# Fitting an antibody to the charged and hydrophobic surface of an Omp19 domain

A site that mixes charged and oily side chains poses two problems at once. A binder must shield the hydrophobic surface from water while offering partners to any charges it covers. Here that site belongs to an alkaline proteinase inhibitor/outer membrane lipoprotein Omp19 domain-containing protein from Hyphomicrobium, and the binder is an antibody Fv.

Target sequence: MTTSTITVRHIRPLVFAIVASSLFGATALHAEEPPFVGTWSLDPAQCTVGQENREAPLILAKDRYDQHESHCVFKSVQQVESDWNIAATCTTEGDELDYAFSLTVSGDTLTFTDSGGARDFLRCK

Starting design: VH: QVQLVQSGAEVKKPGASVKVSCKASGYTYTGEVIHWVRQAPGQGLEWMGYIARKSGYTKYNEKFKGKATMTSDTSASTAYMELSSLRSDDTAVYYCARKASVFVPWFFYWGQGTTVTVSS VL: DIVMTQSPSTLSASVGDRVTITCKASQSVFFLLAWYQQKPGKAPKLLISDASTLQSGVPSRFSGSGSGTEFTLTISSLQPDDFATYFCQQYGSDPETFGQGTKLEIK

Structure prediction before any mutation:
């Protein structure tokens, strides 16, 4: 994952005193929230279904996802163009495993892809 | 390549027990969860339950609680299903199966099936 | 448990025919339904997921449609390789359940 917009600005010892007369224009670095963060479902009617149900929505954060009995913590997140390649450690149906997949967001559609196939989710409002 | 190889056909008398094995090989994304599905002669398929082979965690269809016992041997990459107190209506083909990925709820990888015949 | 009822139980057809197989659920499963093909002595093979998504390597003459409680599998122009038994599976509610099957026979 590449974070954005560092404008070079560190001036070492004199930043403190001499710079009393200078404006430090430190552009604050911000990590834009990845486009996949959010709540996603196979059908909009399922967006409010509780996580105890199999139909529950996929809840994606920048560093994890949760859906029903599947819980994954991301170990690495790499962006290649519009694809987000993720390696995670997951607990799924009572077992722990390493798991790799890709996320692609196009508008309100999330495509979740692994070696077994792909599945499209819709963004929950 | 993912393969599921099951033990051979069994013929049993009522009241006996049988233990079917399913050896998994090859790469998979579903974390070694093995499902069991039965098919009685001329009938559809019935989901029996699963075992997470690493942890030993099991989930059973209520219909088969007390009839089926699922176990595993992680060192041998093998799952087992034992059927107890066999009756003639336990005659079926028993499949082990795996899902293609974490999010897909359908079965993509299947064993060849083990025919269990209980003759009275 | 959700009961999946397939119709017809047996269907006789000729090569080149368009055939339709129906699966009805006892309550809504949205689109969370798969179709499988099974040949004698073989394990099932996945054809269609989520009611209408064709699996890779499955011929385009196969299609699925429906949502809620009623689903159809259609073969637009039957080929010799298509004579088999077809099953639906719902995964919208625990436990996952299957239809009883439709045997497609050569006429």
């Amino acid at each position: 994952m590449t974070t954005s917009t560092i404008t070079v600005r560190h001036i070492r010892p004199l930043v403190f005193a001499i710079v009393a007369s200078s404006l430090f224009g430190a552009t604050a670095l911000h990590a834009e929230e990845p486009p996949f963060v959010g709540t996603w479902s196979l059908d909009p009617a399922q967006c409010t279904v509780g996580q105890e149900n199999r139909e529950a929505p996929l809840i994606l954060a920048k560093d994890r996802y949760d859906q029903h009995e599947s819980h994954c913590v991301f170990k690495s997140v790499q962006q290649v163009e519009s694809d987000w390649n993720i390696a995670a450690t997951c607990t799924t149906e009572g077992d722990e495993l390493d798991y790799a997949f890709s996320l692609t967001v196009s508008g309100d559609t999330l495509t979740f892809t692994d070696s077994g196939g792909a599945r499209d989710f819709l963004r929950c409002k | 390549q993912v393969q599921l190889v099951q033990s051979g056909a069994e013929v049993k008398k009522p009241g006996a027990s049988v233990k079917v094995s399913c050896k998994a090989s090859g790469y998979t994304y579903t974390g070694e969860v093995i499902h069991w599905v039965r098919q009685a002669p001329g009938q559809g398929l019935e989901w029996m339950g699963y075992i997470a082979r690493k942890s030993g965690y099991t989930k059973y269809n209520e219909k088969f609680k007390g009839k089926a016992t699922m176990t595993s041997d992680t060192s041998a990459s093998t799952a087992y299903m034992e059927l107890s107190s066999l009756r003639s209506d336990d005659t079926a083909v028993y499949y082990c199966a795996r899902k293609a990925s974490v999010f897909v709820p359908w079965f993509f990888y299947w064993g060849q099936g083990t025919t269990v015949t209980v003759s009275s | 448990d959700i009961v999946m009822t397939q119709s017809p139980s047996t269907l006789s057809a000729s090569v080149g025919d368009r055939v339709t197989i129906t699966c009805k659920a006892s309550q809504s499963v949205f689109f969370l339904l798969a179709w499988y093909q099974q040949k004698p002595g073989k394990a099932p093979k996945l054809l269609i997921s989520d009611a209408s998504t064709l699996q890779s390597g499955v011929p385009s003459r196969f299609s699925g449609s429906g949502s809620g409680t009623e689903f159809t599998l259609t073969i637009s122009s039957l080929q010799p390789d298509d004579f088999a038994t077809y099953f639906c599976q719902q995964y919208g509610s625990d436990p996952e359940t299957f239809g009883q099957g439709t045997k497609l026979e050569i006429k």

Binder residues carry H: or L: for the heavy or light chain, target residues have no prefix, and numbering is sequential along each chain. Initially, CDR-H3 meets the strands bearing Y65, Y99, F112 and R119, while CDR-H2 covers E93 to D95. The light chain touches L42, D43 and Q46 and forms salt bridges with R54 and R119.

All structures and mutation effects come from computational prediction, not measurement. Each candidate is built from and compared with the current lead, the best design so far.

## 1. L:F31->L

This CDR-L1 mutation is predicted to improve binding greatly. Leucine rests against L42 and D43, just as phenylalanine does. Elsewhere, H:S55 gains a hydrogen bond to D95, and H:F103 trades L58 and Q67 for C72 and C90. A smaller hydrophobic group may fit this target loop more comfortably and let the other contacts settle. The candidate becomes the current lead.

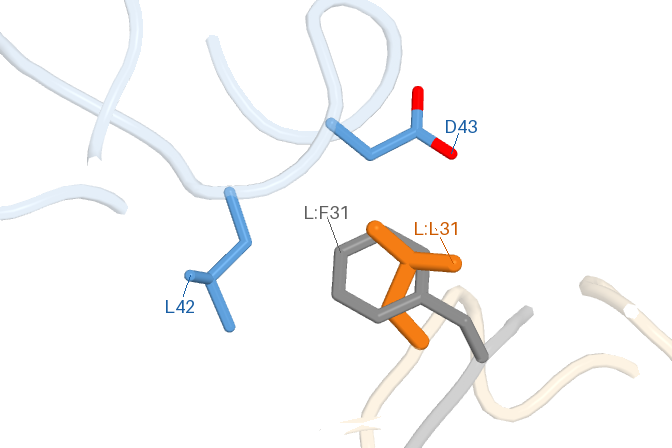
L:F31->L beside L42 and D43, with the old side chain gray, the new one orange and target residues blue. Throughout, dashed lines are the polar contacts of just the one model drawn; the discussion ignores those that don't recur across predictions.

## 2. H:F103->I

Isoleucine at this CDR-H3 position is predicted to impair binding severely. The phenylalanine ring lies among Y65, C72, C90, Y99, F101 and F112, whereas isoleucine packs against only F112 and F121. The backbone hydrogen bond to R119 survives, so uncompensated loss of hydrophobic contact is the likely cost. The current lead stands.

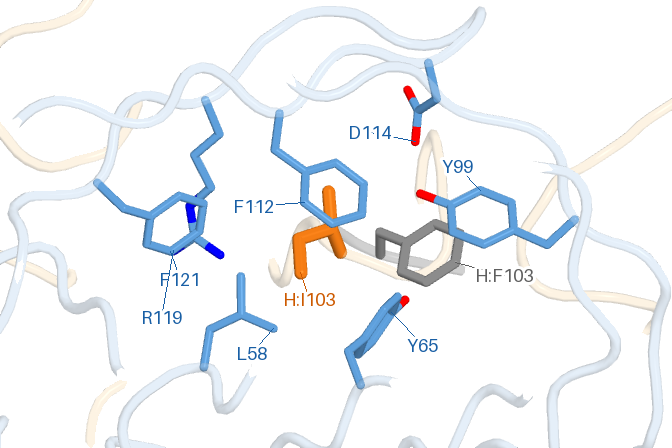
H:F103->I among target residues including Y65, Y99, F112 and F121.

## 3. L:L31->N

A large impairment of binding is predicted for asparagine in CDR-L1. It only grazes L42 and D43, where leucine packs, and H:F103 loses Y65, C72 and C90. Since the two side chains are similar in size, the polar amide is probably a poor replacement for hydrocarbon beside L42. Leucine stays.

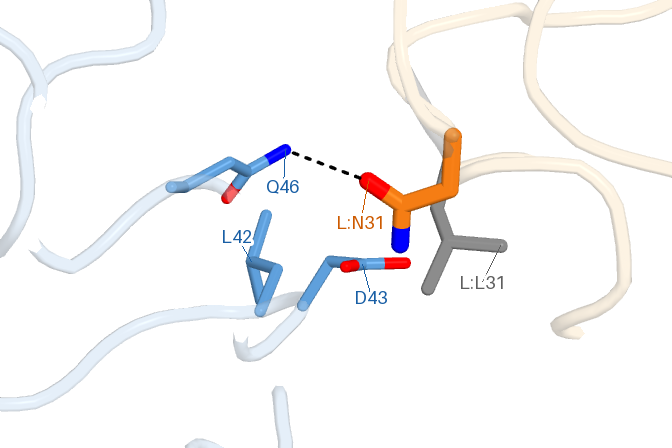
L:L31->N with L42, D43 and Q46.

## 4. H:S101->K

Placing lysine here in CDR-H3 is predicted to impair binding sharply, and the candidate is dropped. Serine forms a hydrogen bond with D114. Lysine might seem a natural partner for that acid, but the mutant complex cannot be modelled reliably. Crowding by the long side chain is therefore only a guess.

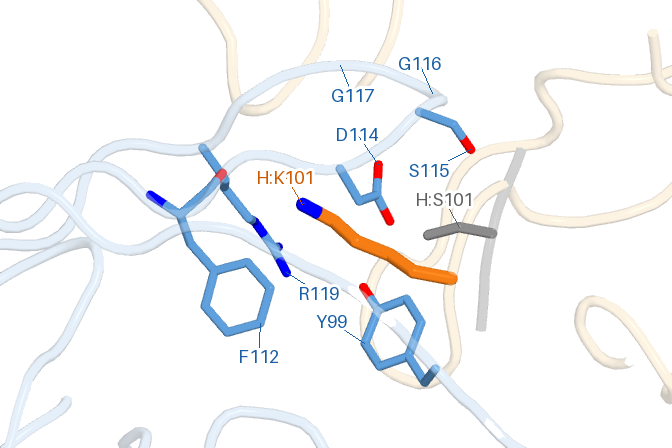
H:S101->K with target residues including Y99, D114 and R119.

## 5. L:L31->Y

With tyrosine in CDR-L1, predicted binding is strongly impaired. Leucine's packing against L42 and D43 gives way to hydrogen bonds with the backbone of L42 and D120. The binder shifts, separating H:Y57 from G94 and H:F103 from C72 and C90. Taken with phenylalanine and asparagine, this suggests a preference for a moderately sized aliphatic group, which the current lead keeps.

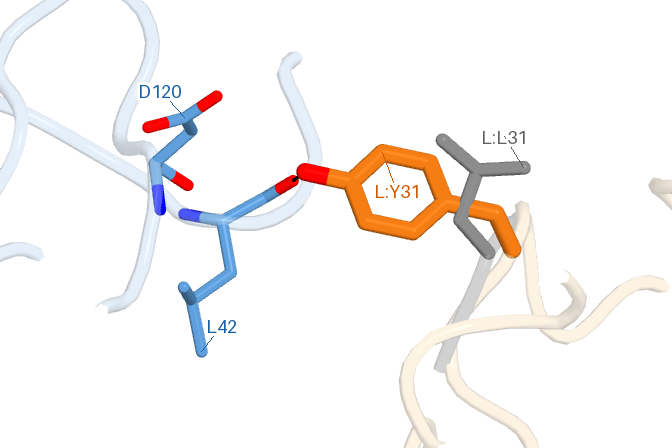
L:L31->Y near L42 and D120, with the old binder laid onto the new pose.

## 6. H:Y50->W

Enlarging this CDR-H2 aromatic residue is predicted to impair binding. Either ring lies against E93, but with tryptophan, H:S55 loses its hydrogen bond to the G94 backbone. The extra bulk may disturb how CDR-H2 sits on this loop. Tyrosine is retained.

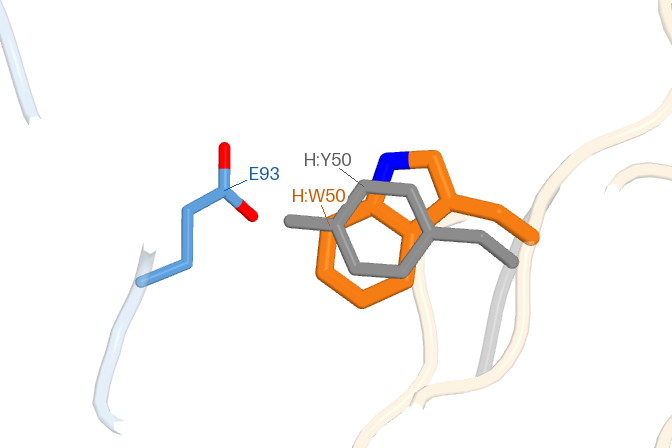
H:Y50->W next to E93.

## 7. L:G92->R

This CDR-L3 mutation is predicted to impair binding by a wide margin. Glycine scarcely reaches R54 and E55, while arginine packs against D43 and Q46, adding a salt bridge to the former and a backbone hydrogen bond to the latter. However, H:Y57 loses G94, and H:F103 exchanges C72 and C90 for L58 and F121. Attractive local bonds may come at the expense of the overall fit, or of glycine's backbone freedom. The current lead is unchanged.

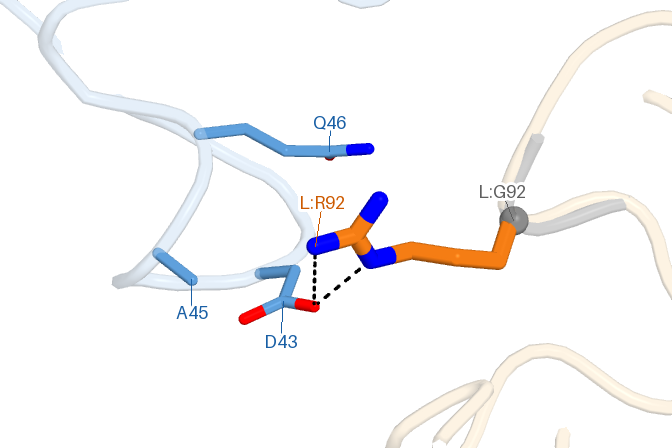
L:G92->R with D43, A45 and Q46, the old binder superimposed on the new pose.

## 8. H:E32->L, H:F103->V and L:F30->Y

Together, these mutations in CDR-H1, CDR-H3 and CDR-L1 are predicted to impair binding. H:E32 brushes D95 and L97, and leucine there merely brushes L97. H:V103 keeps F112 and the backbone bond to R119 but gives up the ring's other partners. L:Y30 adds D43 to existing contacts with A45, Q46 and E55, while CDR-H2 loses contacts with G94. Reduced packing plausibly contributes, though no single mutation can be blamed. The candidate is set aside.

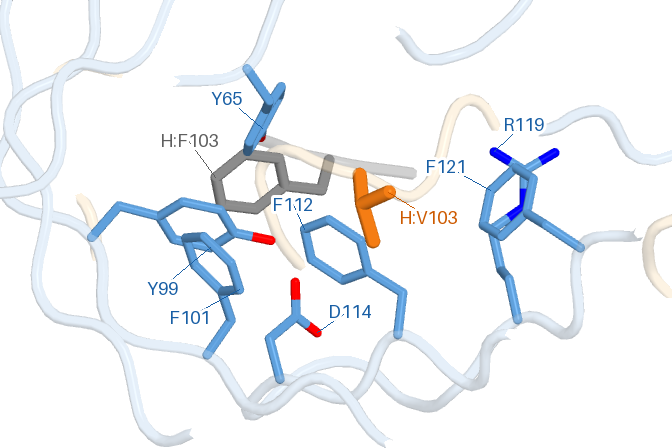
H:F103->V with target residues including Y65, F112, R119 and F121.

## 9. H:V33->A, H:F103->V and L:F30->Y

This combination leaves predicted binding about the same. In CDR-H1, alanine preserves valine's contact with E93, and H:H35 gains a hydrogen bond to that acid. H:V103 holds Y65, Y99 and F112 but loses C72, C90 and F101, and L:Y30 again adds D43. Gains around E93 may offset the missing ring. The current lead keeps its place.

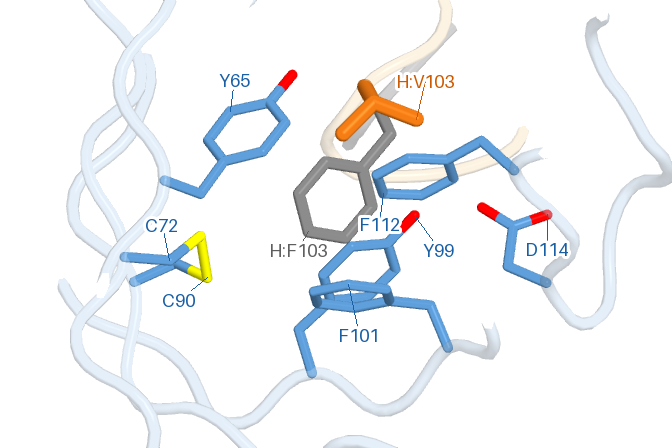
H:F103->V amid target residues including Y65, C72, C90 and Y99.

## 10. H:V33->A, H:V102->I and H:F103->I

Little change in binding is predicted for these three mutations, so they are not adopted. H:A33 still touches E93, and the H:H35 hydrogen bond reappears. In CDR-H3, H:I102 adds S70 and C90 to valine's partners, T92 and Y99, while H:I103 meets Y65, F112, R119 and F121. Because H:F103->I alone fares so poorly, one or both of its companions appear to compensate.

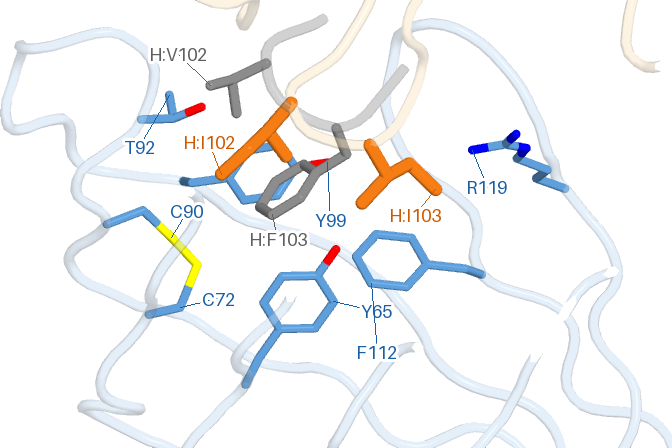
H:V102->I and H:F103->I with target residues including Y65, C90, T92 and F112.

## 11. H:P105->L

Replacing this CDR-H3 proline is predicted to impair binding greatly. Proline only skims R54 and R119, and leucine finds no consistent partner, so direct contacts do not explain the size of the effect. Proline restricts the backbone and may hold the loop in a useful shape. It remains in the current lead.

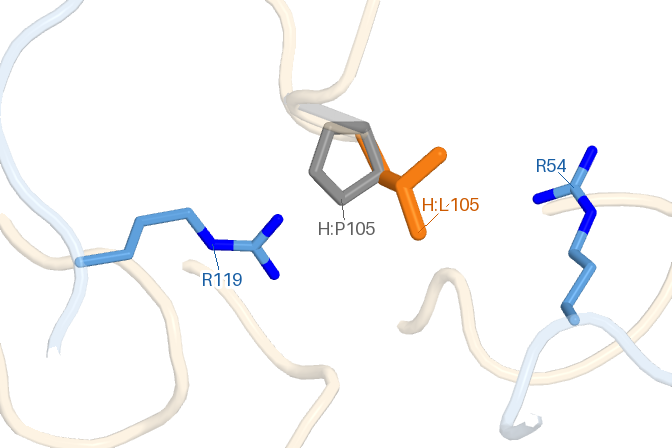
H:P105->L with R54 and R119.

## 12. H:F103->P

Introducing proline at this CDR-H3 position heavily impairs predicted binding. It keeps Y65 and F112 and picks up L58, Q67 and F121, but loses C72, C90, Y99 and F101. Its neighbours gain backbone hydrogen bonds, while H:S101 loses its bond to D114 and H:S55 its backbone bond to D95. Proline may reshape the loop at a cost that the new contacts cannot repay. The candidate is discarded.

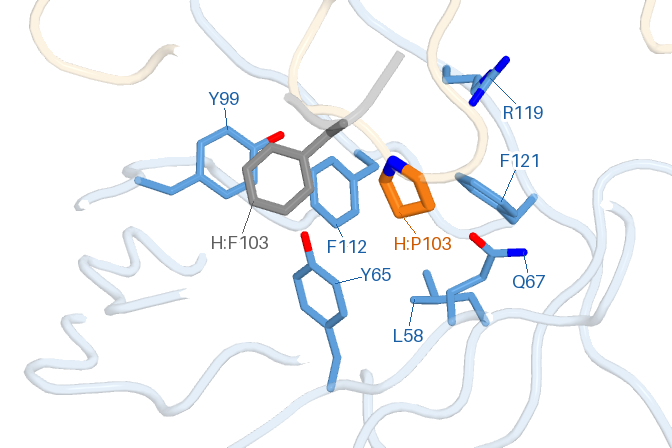
H:F103->P among target residues including L58, Y65, Q67 and F112.

## 13. H:V33->A

On its own, this CDR-H1 mutation is predicted to improve binding. Alanine maintains the packing against E93 and adds a backbone hydrogen bond to it. Nearby, H:Y29 gains a hydrogen bond to D95 and contact with L97, and H:T30 gains a backbone bond to Y99, although L:L31 loses D43. Trimming the side chain probably lets CDR-H1 approach more closely. This candidate becomes the current lead.

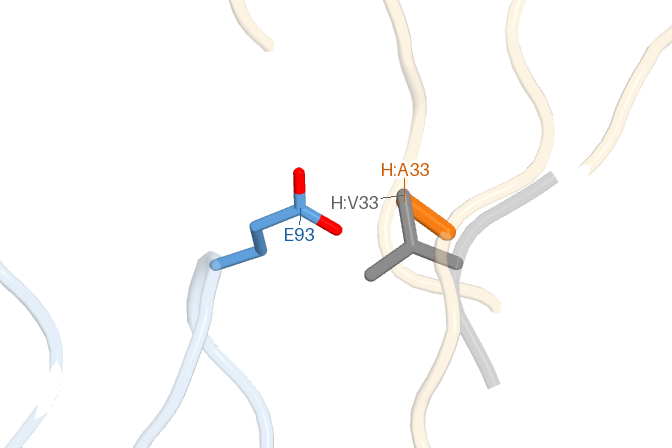
H:V33->A beside E93.

## 14. H:E32->L, H:F103->V and H:V104->L

An improvement in binding is predicted for this set, and all three mutations carry forward. H:L32 packs against L97, whereas glutamate hardly reaches E93. H:V103 gives up most of the ring's contacts, touching F112 and F121 and keeping the backbone bond to R119. Next door, H:V104 only grazes R119, but leucine spreads across D114, G116, G117 and R119. CDR-H2 also gains contacts with D95 and E96.

The new packing, perhaps helped by removing a negative charge near an acidic stretch, may outweigh the lost ring. Candidate 8 shares two of these mutations but differs at several other positions, so credit cannot be assigned individually.

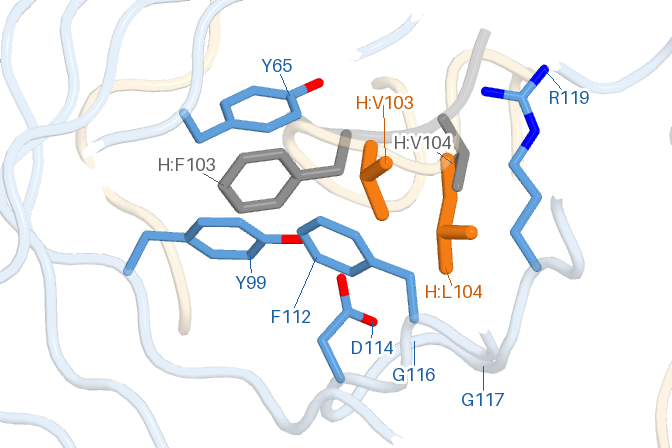
H:F103->V and H:V104->L with target residues including F112, D114, G116, G117 and R119.

## 15. H:L104->H

Histidine at this CDR-H3 position is predicted to leave binding essentially unchanged. It stays against R119 and replaces leucine's packing on D114, G116 and G117 with a hydrogen bond to D114. This partly polar patch seems to accept either kind of interaction. The current lead keeps leucine.

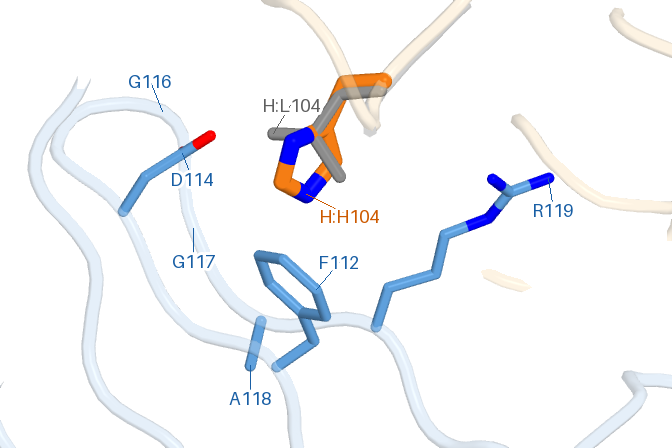
H:L104->H with target residues including D114, G116, G117 and R119.

## The final design and what the target favors

Candidate 14 is the best overall, with predicted binding greatly improved over the start. It carries L:F31->L, H:E32->L, H:V33->A, H:F103->V and H:V104->L.

Final design: VH: QVQLVQSGAEVKKPGASVKVSCKASGYTYTGLAIHWVRQAPGQGLEWMGYIARKSGYTKYNEKFKGKATMTSDTSASTAYMELSSLRSDDTAVYYCARKASVVLPWFFYWGQGTTVTVSS VL: DIVMTQSPSTLSASVGDRVTITCKASQSVFLLLAWYQQKPGKAPKLLISDASTLQSGVPSRFSGSGSGTEFTLTISSLQPDDFATYFCQQYGSDPETFGQGTKLEIK

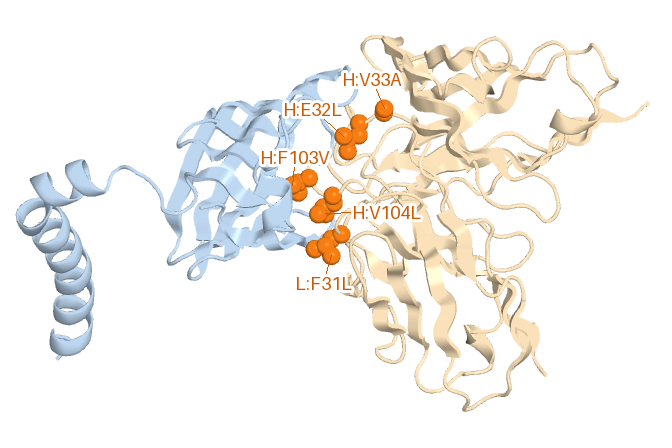
The final complex, with the target pale blue, the binder pale orange and side chains that differ from the start as orange spheres.

Around E93 to D95, the predictions favor a close, hydrogen-bonded fit, with a small H:A33, polar partners at H:H35 and H:S55, and tyrosine over tryptophan at H:50. Beside L42, they favor leucine at L:31 over either aromatic residue tried or asparagine. Acidic L:D50 pairs with R119, and L:D94 and L:E96 with R54, though no candidate tests these salt bridges.

On the strands, the favored design places H:S101 against D114, hydrophobic side chains at H:32, H:102 and H:103 over L97, Y99 and F112, and leucine or histidine at H:104. Every variant at H:103 keeps the backbone bond to R119, but giving up its ring is tolerated only alongside other changes.

The predictions argue against lysine at H:101, leucine in place of H:P105 and arginine in place of L:G92. Overall, they favor side chains that let the loops fit together on the target, and an extra hydrogen bond or salt bridge is no guarantee of that.